The target is a DinB-like domain-containing protein from Bacteroidota. The site lies on its helices and an adjoining loop, offering aromatic surfaces alongside charged side chains.

Target sequence: MHIKKTLNMNQVKKLISEVLAARNRYLDTVRQLSETQAQWKPSPEVWNVVDITEHLYRAEHGGIHGMWKVMQASRDGKKTWEGEKFHKGLTIEEIVERTWKPKEIVPAVAAPRLGGPIGFWAASLESLQVELNAFGHELNDEELESLIHPHPISGPLDIRQRFEFLRFHIDRHLNQVEELKSLMPH

Starting design, a 67-residue minibinder: DDILEEIARELDGDLDEETFERILEKFHNIFRESGDSEDAKEVIRKLNRVFMRKWSNYDDIFFDIDE

A model of the two together, with the target as the first chain:
Amino acid sequence: MHIKKTLNMNQVKKLISEVLAARNRYLDTVRQLSETQAQWKPSPEVWNVVDITEHLYRAEHGGIHGMWKVMQASRDGKKTWEGEKFHKGLTIEEIVERTWKPKEIVPAVAAPRLGGPIGFWAASLESLQVELNAFGHELNDEELESLIHPHPISGPLDIRQRFEFLRFHIDRHLNQVEELKSLMPH
Amino acid sequence: DDILEEIARELDGDLDEETFERILEKFHNIFRESGDSEDAKEVIRKLNRVFMRKWSNYDDIFFDIDE
Repeated sequence: MHIKKTLNMNQVKKLISEVLAARNRYLDTVRQLSETQAQWKPSPEVWNVVDITEHLYRAEHGGIHGMWKVMQASRDGKKTWEGEKFHKGLTIEEIVERTWKPKEIVPAVAAPRLGGPIGFWAASLESLQVELNAFGHELNDEELESLIHPHPISGPLDIRQRFEFLRFHIDRHLNQVEELKSLMPH
Repeated sequence: DDILEEIARELDGDLDEETFERILEKFHNIFRESGDSEDAKEVIRKLNRVFMRKWSNYDDIFFDIDE
């Protein structure tokens, strides 16, 4: 069926591959660091690379699980979002510009607290791609824009915007890691 | 081995924040005690399999991250 080849190049696969590319950029950078470098802090209250990586893992895990819950609830016939879709059609960059403040507080569920070896968090972050791929395999194109999973800061996001957020969030924290690298001792 | 059986029992319930944290802490501890990178990869593979069980209707749907 000639149309099936075109349908197999769907937006879900494209969005998830963009997350994978961002994940790989982040992991390539972090894995060049020694444990001493990953643990280094410019001051006690500033996150180091371990903290940033732990935060990324917790935030992405929560986001993926939230999307699974919404998809399953919708398929079970439950109403999953009844509010306005303020962000319909916007890119995640546009949404973040409208909703985030310069000094936003990290939600407690995503705050780093275990620390430990960078290898654990890097490997754990890498493993989330397996969960994301599995979610993408289950999702259909119609659900990409019809399902809403709210973000605590940005408000109601559809699944496309949630995938875009995963990519955006990894890249934002990669910039933070690069800033730490420029400051840390050689 | 006793830690893995304990974790399997915890998965019989819902995966709430408290259960997630307990599982994560257990695997974090196992990882820290591992001296070999292959053992460390196996720890993370098991962690992923534990979390995937709650959201998959297909018990065998896991992608191997080693590749």

All structures and binding effects here are inferred by computation, not observed in experiments. Changes always refer to the binder, and each round is compared with the parent sequence, the best design up to that point.

## Round 1

Q: Is p.Leu24Ala/p.Arg32Asn/p.Asn48Asp affinity-enhancing, affinity-reducing or affinity-neutral?

A: Strongly affinity-reducing, by prediction, with no reliable binding pose. In the parent's helix 2, Leu24 rests against target Tyr57, Leu114, Phe120 and Trp121, and Arg32 against Pro117. Shorter side chains may leave gaps, while Asp48 in helix 3 could bring negative charge near target Glu131. These effects cannot be separated.

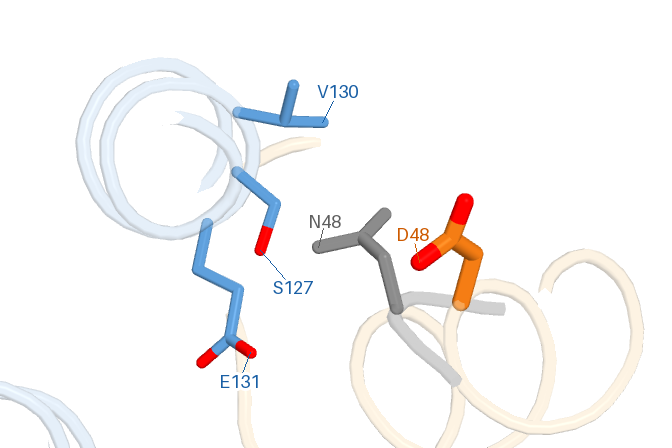
p.Asn48Asp overlaid on the parent's pose near Ser127, Val130 and Glu131, with the old side chain gray, the new orange and target residues blue. Throughout, dashed lines are the polar contacts of just the one model drawn; some don't hold up in repeat predictions, and the text doesn't count them.

## Round 2

Q: Does p.His28Arg/p.Phe31Ile/p.Phe51Leu make the binder stick better?

A: No, predicted binding is far worse, and no convincing complex emerges. In helix 2, His28 lies against target Leu114, Phe120 and Trp121 and hydrogen-bonds to the Gly115 backbone, while Phe31 covers Pro117, Gly119 and Phe120. Phe51 in helix 3 only grazes the target. Losing flat rings and adding charge may both disturb this nonpolar patch.

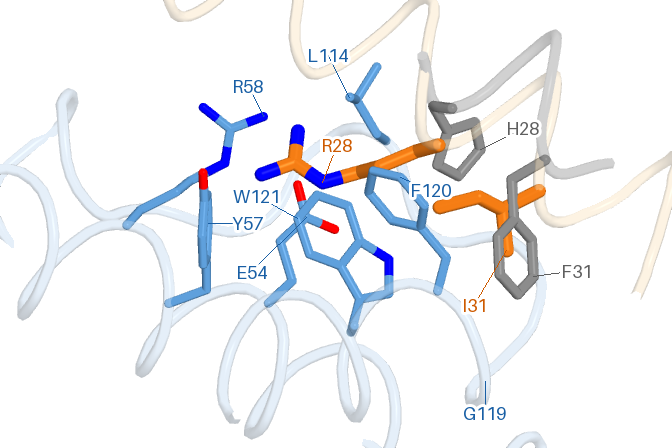
p.His28Arg/p.Phe31Ile overlaid on the parent's pose near target Leu114, Phe120 and Trp121.

## Round 3

Q: Does the p.Phe31Met/p.Ile44His/p.Phe63Trp variant hold on more tightly?

A: Seemingly not; its predicted grip loosens greatly, leaving the pose uncertain. Phe31 and helix 3's Ile44 both touch target Phe120, so flexible methionine and polar histidine may spoil the same hydrophobic cluster. Phe63, in the binder's tail, has no stable contact to lose.

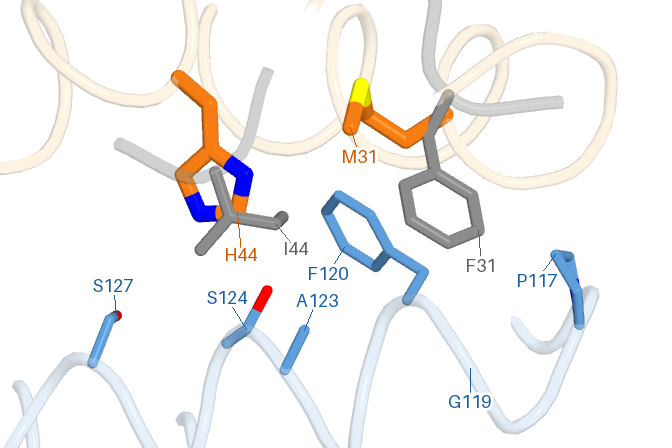
p.Phe31Met/p.Ile44His overlaid on the parent's pose near target Pro117, Phe120 and Ala123.

## Round 4

Q: I need a binder at least as good as the parent sequence. Does p.Lys41Arg clear that bar?

A: Yes, and in the prediction it far surpasses it. Lys41 in helix 3 has no lasting contact, whereas arginine lies against target Gly119 and Ala123. Its broad, flat tip may suit these small residues. The binder also repositions, bringing Phe27 onto target Phe120 and Arg45 onto Ala123 and Glu126, although Trp55 leaves target Trp68. This change is carried forward.

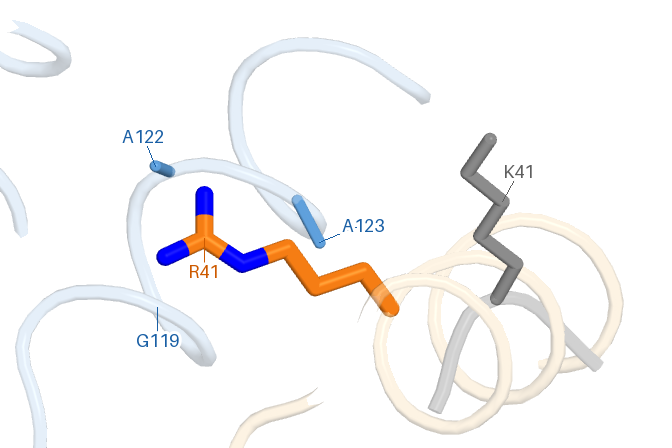
p.Lys41Arg beside target Gly119, Ala122 and Ala123.

## Round 5

Q: Does p.Phe31Met alone hurt binding?

A: Yes, it is predicted to hurt badly. Methionine still reaches target Pro117, Gly119 and Phe120, but neighbouring binder Arg32 loses Pro117. A rigid ring probably fits against proline and phenylalanine better than a flexible chain does, even with the same partners.

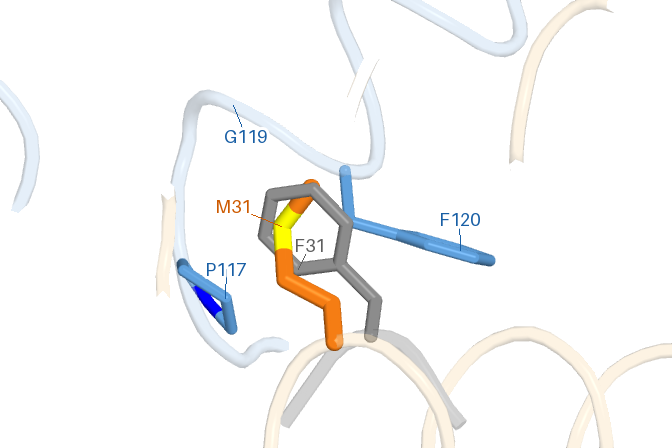
p.Phe31Met against target Pro117, Gly119 and Phe120.

## Round 6

Q: After p.Phe20Tyr/p.Ser56Arg, does binding go down?

A: No, predicted binding goes up instead. In helix 2, Tyr20 keeps the ring contact with target His61 and adds a hydrogen bond. In helix 3, Arg56 keeps serine's contact with target Trp68 and adds a salt bridge to Glu131. The pose shifts, with Phe51 gaining target His61 while Leu24 loses Phe120. Either new bond could help, and both changes join the parent sequence.

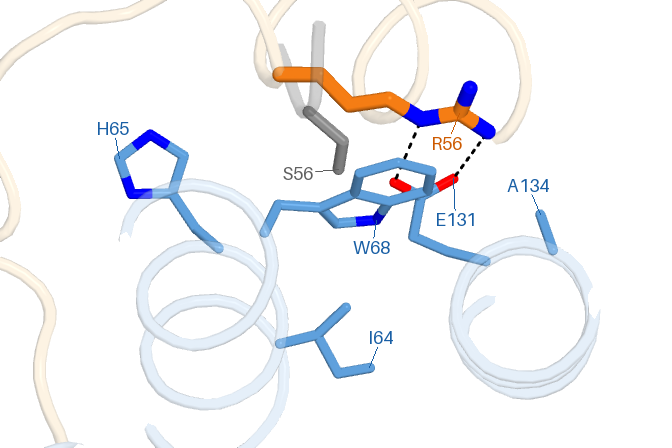
p.Ser56Arg near target His65, Trp68 and Glu131.

## Round 7

Q: How would you categorise the effect of p.His28Met/p.Glu67Phe on affinity?

A: Roughly neutral, as computed. Met28 gives up the hydrogen bond to target Gly115 but retains Leu114 and Phe120 and adds Gly116, Pro117 and Trp121. At the previously unengaged tail tip, Phe67 finds target Ala59 and Pro107. Extra packing may offset the lost bond; the parent sequence stays.

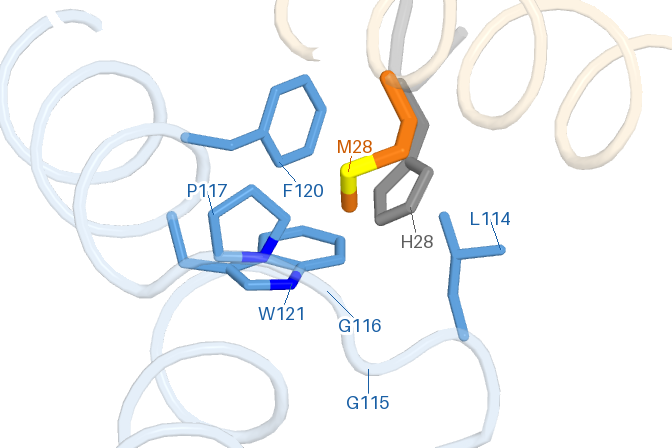
p.His28Met among target Leu114, Pro117, Phe120 and Trp121.

## Round 8

Q: In your view, does p.Tyr20Thr/p.Arg32Glu/p.Arg41Met improve binding?

A: No, it makes predicted binding much worse. Thr20 loses both the packing and the hydrogen bond with target His61, presumably being too short. Met41 keeps target Ala123 but misses Gly119, and Glu32 still touches Pro117 despite its reversed charge. Binder Asn48 also leaves target Tyr57. The loss at position 20 is a plausible cause, though it is not isolated.

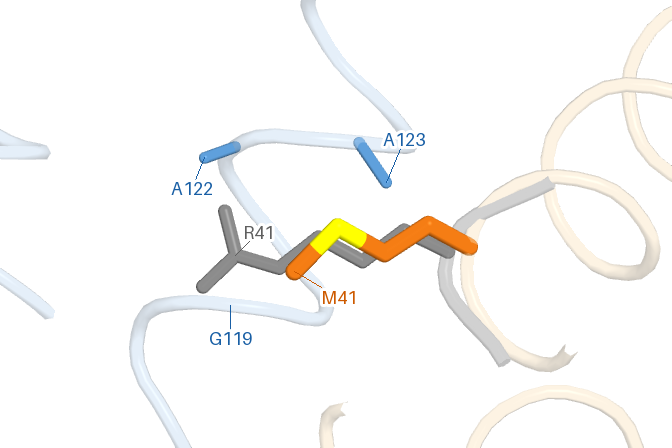
p.Arg41Met near target Gly119, Ala122 and Ala123.

## Round 9

Q: Does p.Phe31Tyr/p.Tyr58Asp tighten the binder's hold?

A: Seemingly not; the modelled grip loosens. Tyr31 keeps all of phenylalanine's partners. In the tail, Tyr58 leans on target His65 and makes backbone hydrogen bonds with His65 and Lys69, whereas aspartate only brushes them. Losing that support may outweigh a new salt bridge between binder Asp66 and target Arg162.

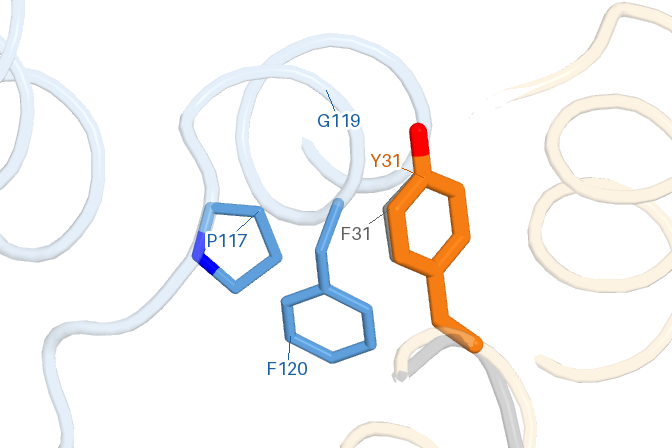
p.Phe31Tyr against target Pro117, Gly119 and Phe120.

## Round 10

Q: Is p.Arg56Ala/p.Asp64Ser/p.Ile65Glu at least as good as the parent sequence?

A: No, it falls short in the prediction. Alanine gives up Arg56's packing on target Trp68 and its salt bridge to Glu131, and binder Trp55 slips off target His61. Tail positions 64 and 65 make little or no contact before or after, so the missing arginine is the likeliest explanation.

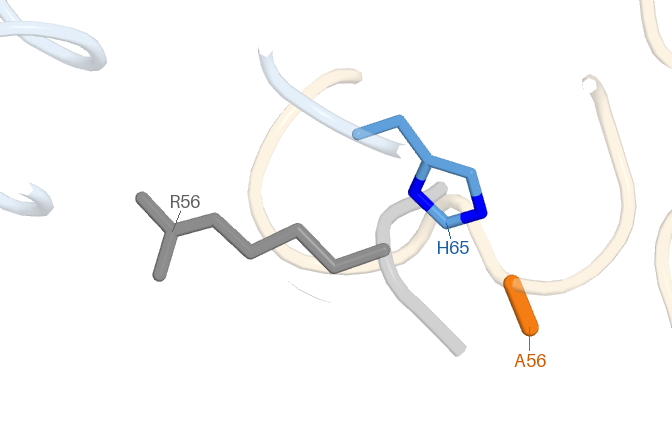
p.Arg56Ala near target His65, with the parent overlaid on the new pose.

## Round 11

Q: Does p.Phe31Gly/p.Trp55Gln harm binding?

A: Yes, the predicted harm is severe, and no dependable pose remains. Glycine removes the ring covering target Pro117 and Phe120 and may destabilise helix 2. Glutamine replaces the large helix 3 ring that rests on target His61 and His65. Either loss could be responsible.

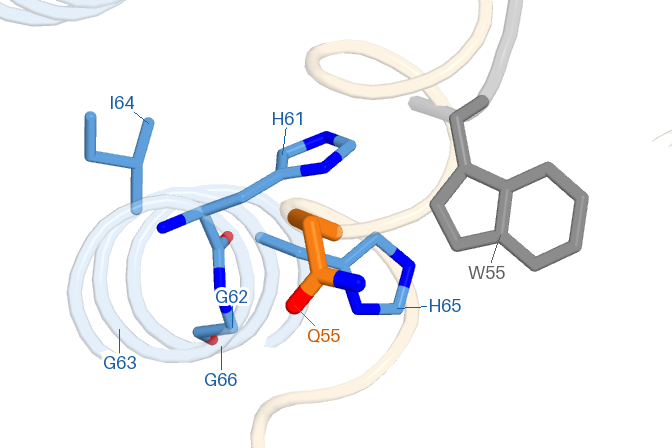
p.Trp55Gln overlaid on the parent's pose near target His61 and His65.

## Round 12

Q: Does binding drop after p.Leu24Asp/p.Arg53Ile/p.Asp66Ser?

A: Yes, predicted binding drops steeply, and the binder cannot be placed reliably. Leu24 sits against target Tyr57, where burying a charged aspartate would probably be costly. Arg53 in helix 3 only skims target Glu131, and the tail's Asp66 has no consistent partner, making position 24 the main suspect.

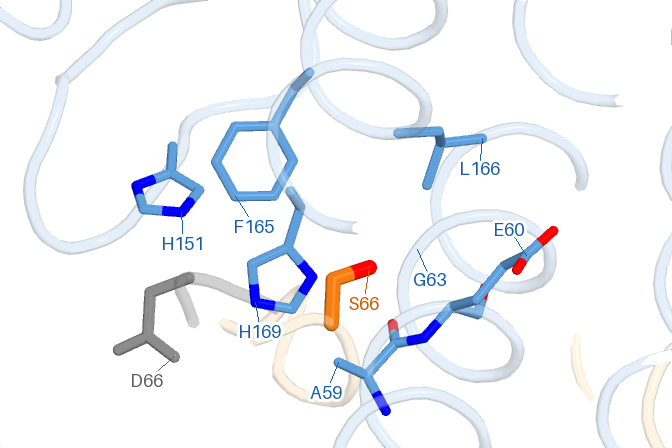
p.Asp66Ser overlaid on the parent's pose near target Glu60, His151 and Phe165.

## Round 13

Q: Does p.Phe31Tyr/p.Arg45Lys/p.Met52Gln enhance affinity, reduce it or leave it alone?

A: It enhances predicted affinity. In helix 3, Gln52 keeps methionine's packing on target His61, Leu128 and Glu131 and adds hydrogen bonds to Tyr57 and Ser127. Lys45 preserves the salt bridge to target Glu126, and Tyr31 keeps its partners, although Arg41 loses target Gly119. An amide pairing with two hydroxyl-bearing residues could explain the gain, but it is not tested alone. All three changes are carried forward, suggesting that round 9 suffered mainly from Asp58.

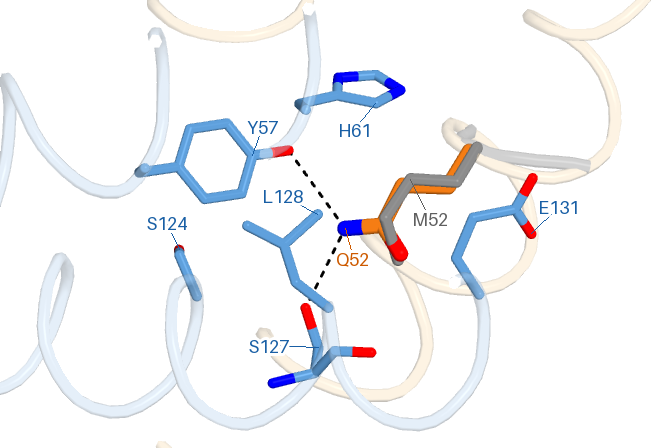
p.Met52Gln among target Tyr57, His61, Ser127 and Glu131.

## Round 14

Q: Would p.Glu21Ile/p.Lys45Ile/p.Ile65Glu make the binder stick better?

A: No, computed binding is worse. Ile21 in helix 2 still touches target Arg113 but cannot form glutamate's salt bridges to it and Arg58. Ile45 likewise keeps its packing but loses the bridge to target Glu126, while Glu65 stays unengaged. Binder Arg41 takes over Glu126, but also approaches the like-charged target Arg31. Packing seems a poor substitute for these charge pairs.

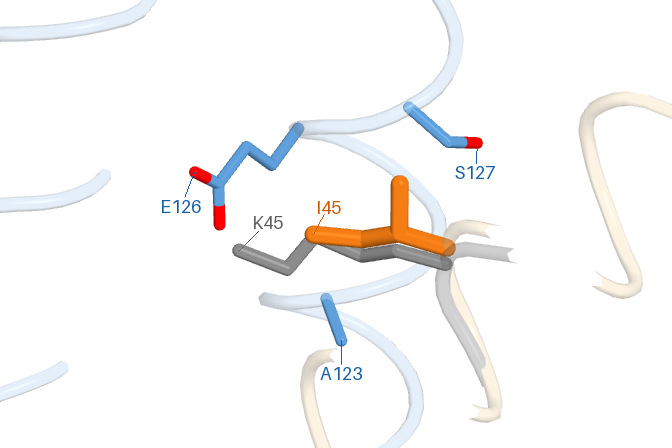
p.Lys45Ile beside target Ala123, Glu126 and Ser127.

## Round 15

Q: Does the p.Tyr20Met/p.Asn48Asp variant grip more tightly?

A: Seemingly not; its predicted hold is far weaker, with no trustworthy pose. Methionine lacks the ring and hydroxyl that Tyr20 offers target His61. Asn48 by now hydrogen-bonds to target Tyr57 and Ser124, and aspartate would replace its hydrogen-donating amide with a charge. Both variants carrying Asp48 fare badly, though each has other changes.

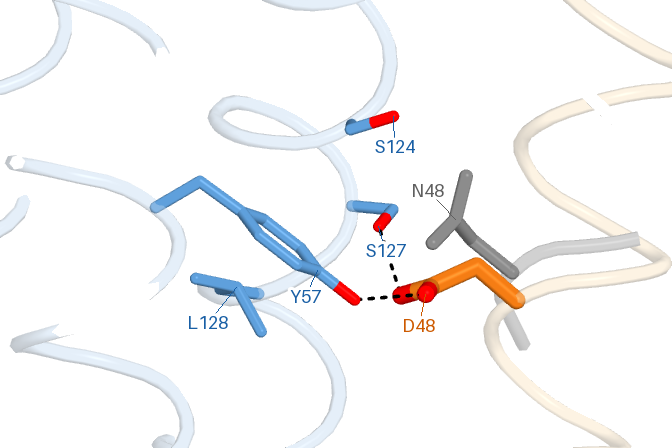
p.Asn48Asp near target Tyr57, Ser124 and Ser127.

## Round 16

Q: Does p.His28Val/p.Glu67Asn measure up to the parent sequence?

A: Yes, it roughly matches it in the prediction. Valine keeps contact with target Leu114 and Phe120 but loses histidine's hydrogen bonds to the Gly115 and Gly116 backbone. Position 67 stays free. Together with round 7, this suggests that those bonds are dispensable if the packing remains. The parent sequence is retained.

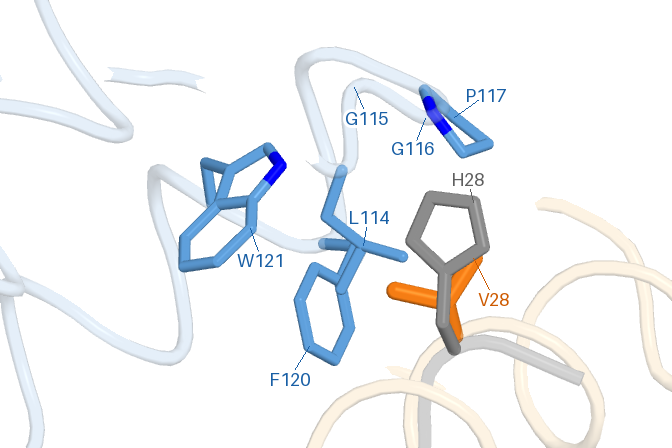
p.His28Val near target Leu114, Gly115, Gly116 and Phe120.

## Round 17

Q: Does p.Glu21Asp/p.Lys45Asp/p.Phe63Arg hurt binding?

A: Yes, by a large predicted margin. Asp21 retains both salt bridges, and position 63 loses only a glancing contact with target Val109. Asp45, however, loses all of lysine's contacts, plausibly repelled by target Glu126. The binder shifts, pulling Phe27 off target Phe120 and Arg41 off Ala123.

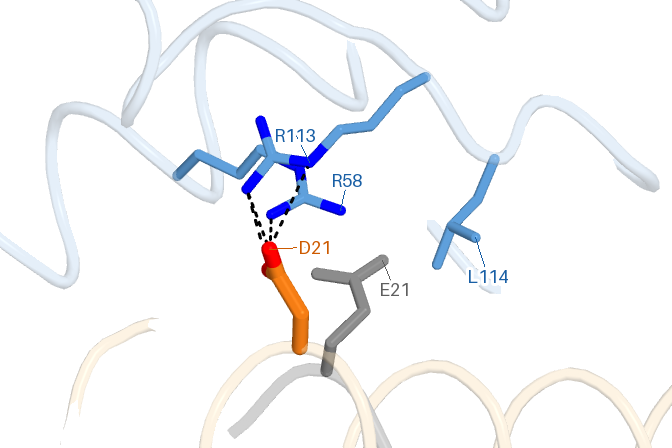
p.Glu21Asp beside target Arg58, Arg113 and Leu114.

## What the target wants

The best design comes from round 13 and carries p.Phe20Tyr/p.Phe31Tyr/p.Lys41Arg/p.Arg45Lys/p.Met52Gln/p.Ser56Arg. Its predicted binding is far better than the starting design's, and its interface is modelled with confidence.

Final sequence: DDILEEIARELDGDLDEETYERILEKFHNIYRESGDSEDAREVIKKLNRVFQRKWRNYDDIFFDIDE

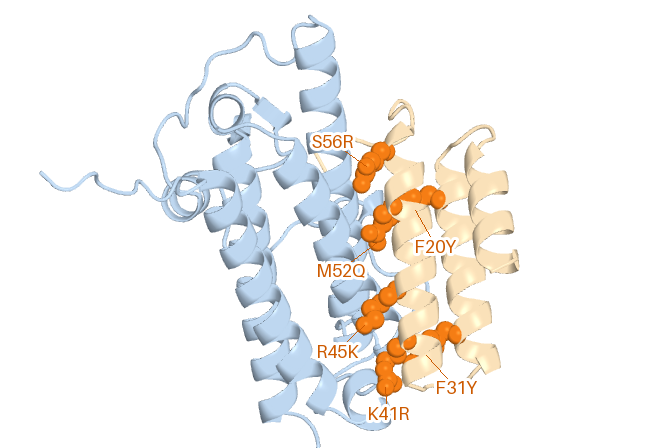
The final complex, with the target pale blue, the binder pale orange and side chains that differ from the start as orange spheres.

The predictions favor arginine at binder position 41, near target Ala123, and an aromatic ring at 31, over target Pro117 and Phe120. Single changes support both preferences; the rest are inferred from combinations.

Hydrophobic Leu24 and Ile44 appear worth keeping, as do the rings of Tyr20, Trp55 and Tyr58 around target His61 and His65. Neutral amides at 48 and 52 suit target Tyr57, Ser124 and Ser127. Charges should complement the target: acidic at 21 for Arg58 and Arg113, and basic at 45 and 56 for Glu126 and Glu131.

Position 28 seems to accept methionine or valine, and the tail tip shows little preference. The predictions discourage removing the interface rings at 20, 31, 55 and 58, trading salt bridges for packing alone, and placing aspartate at 24, 45 or 48.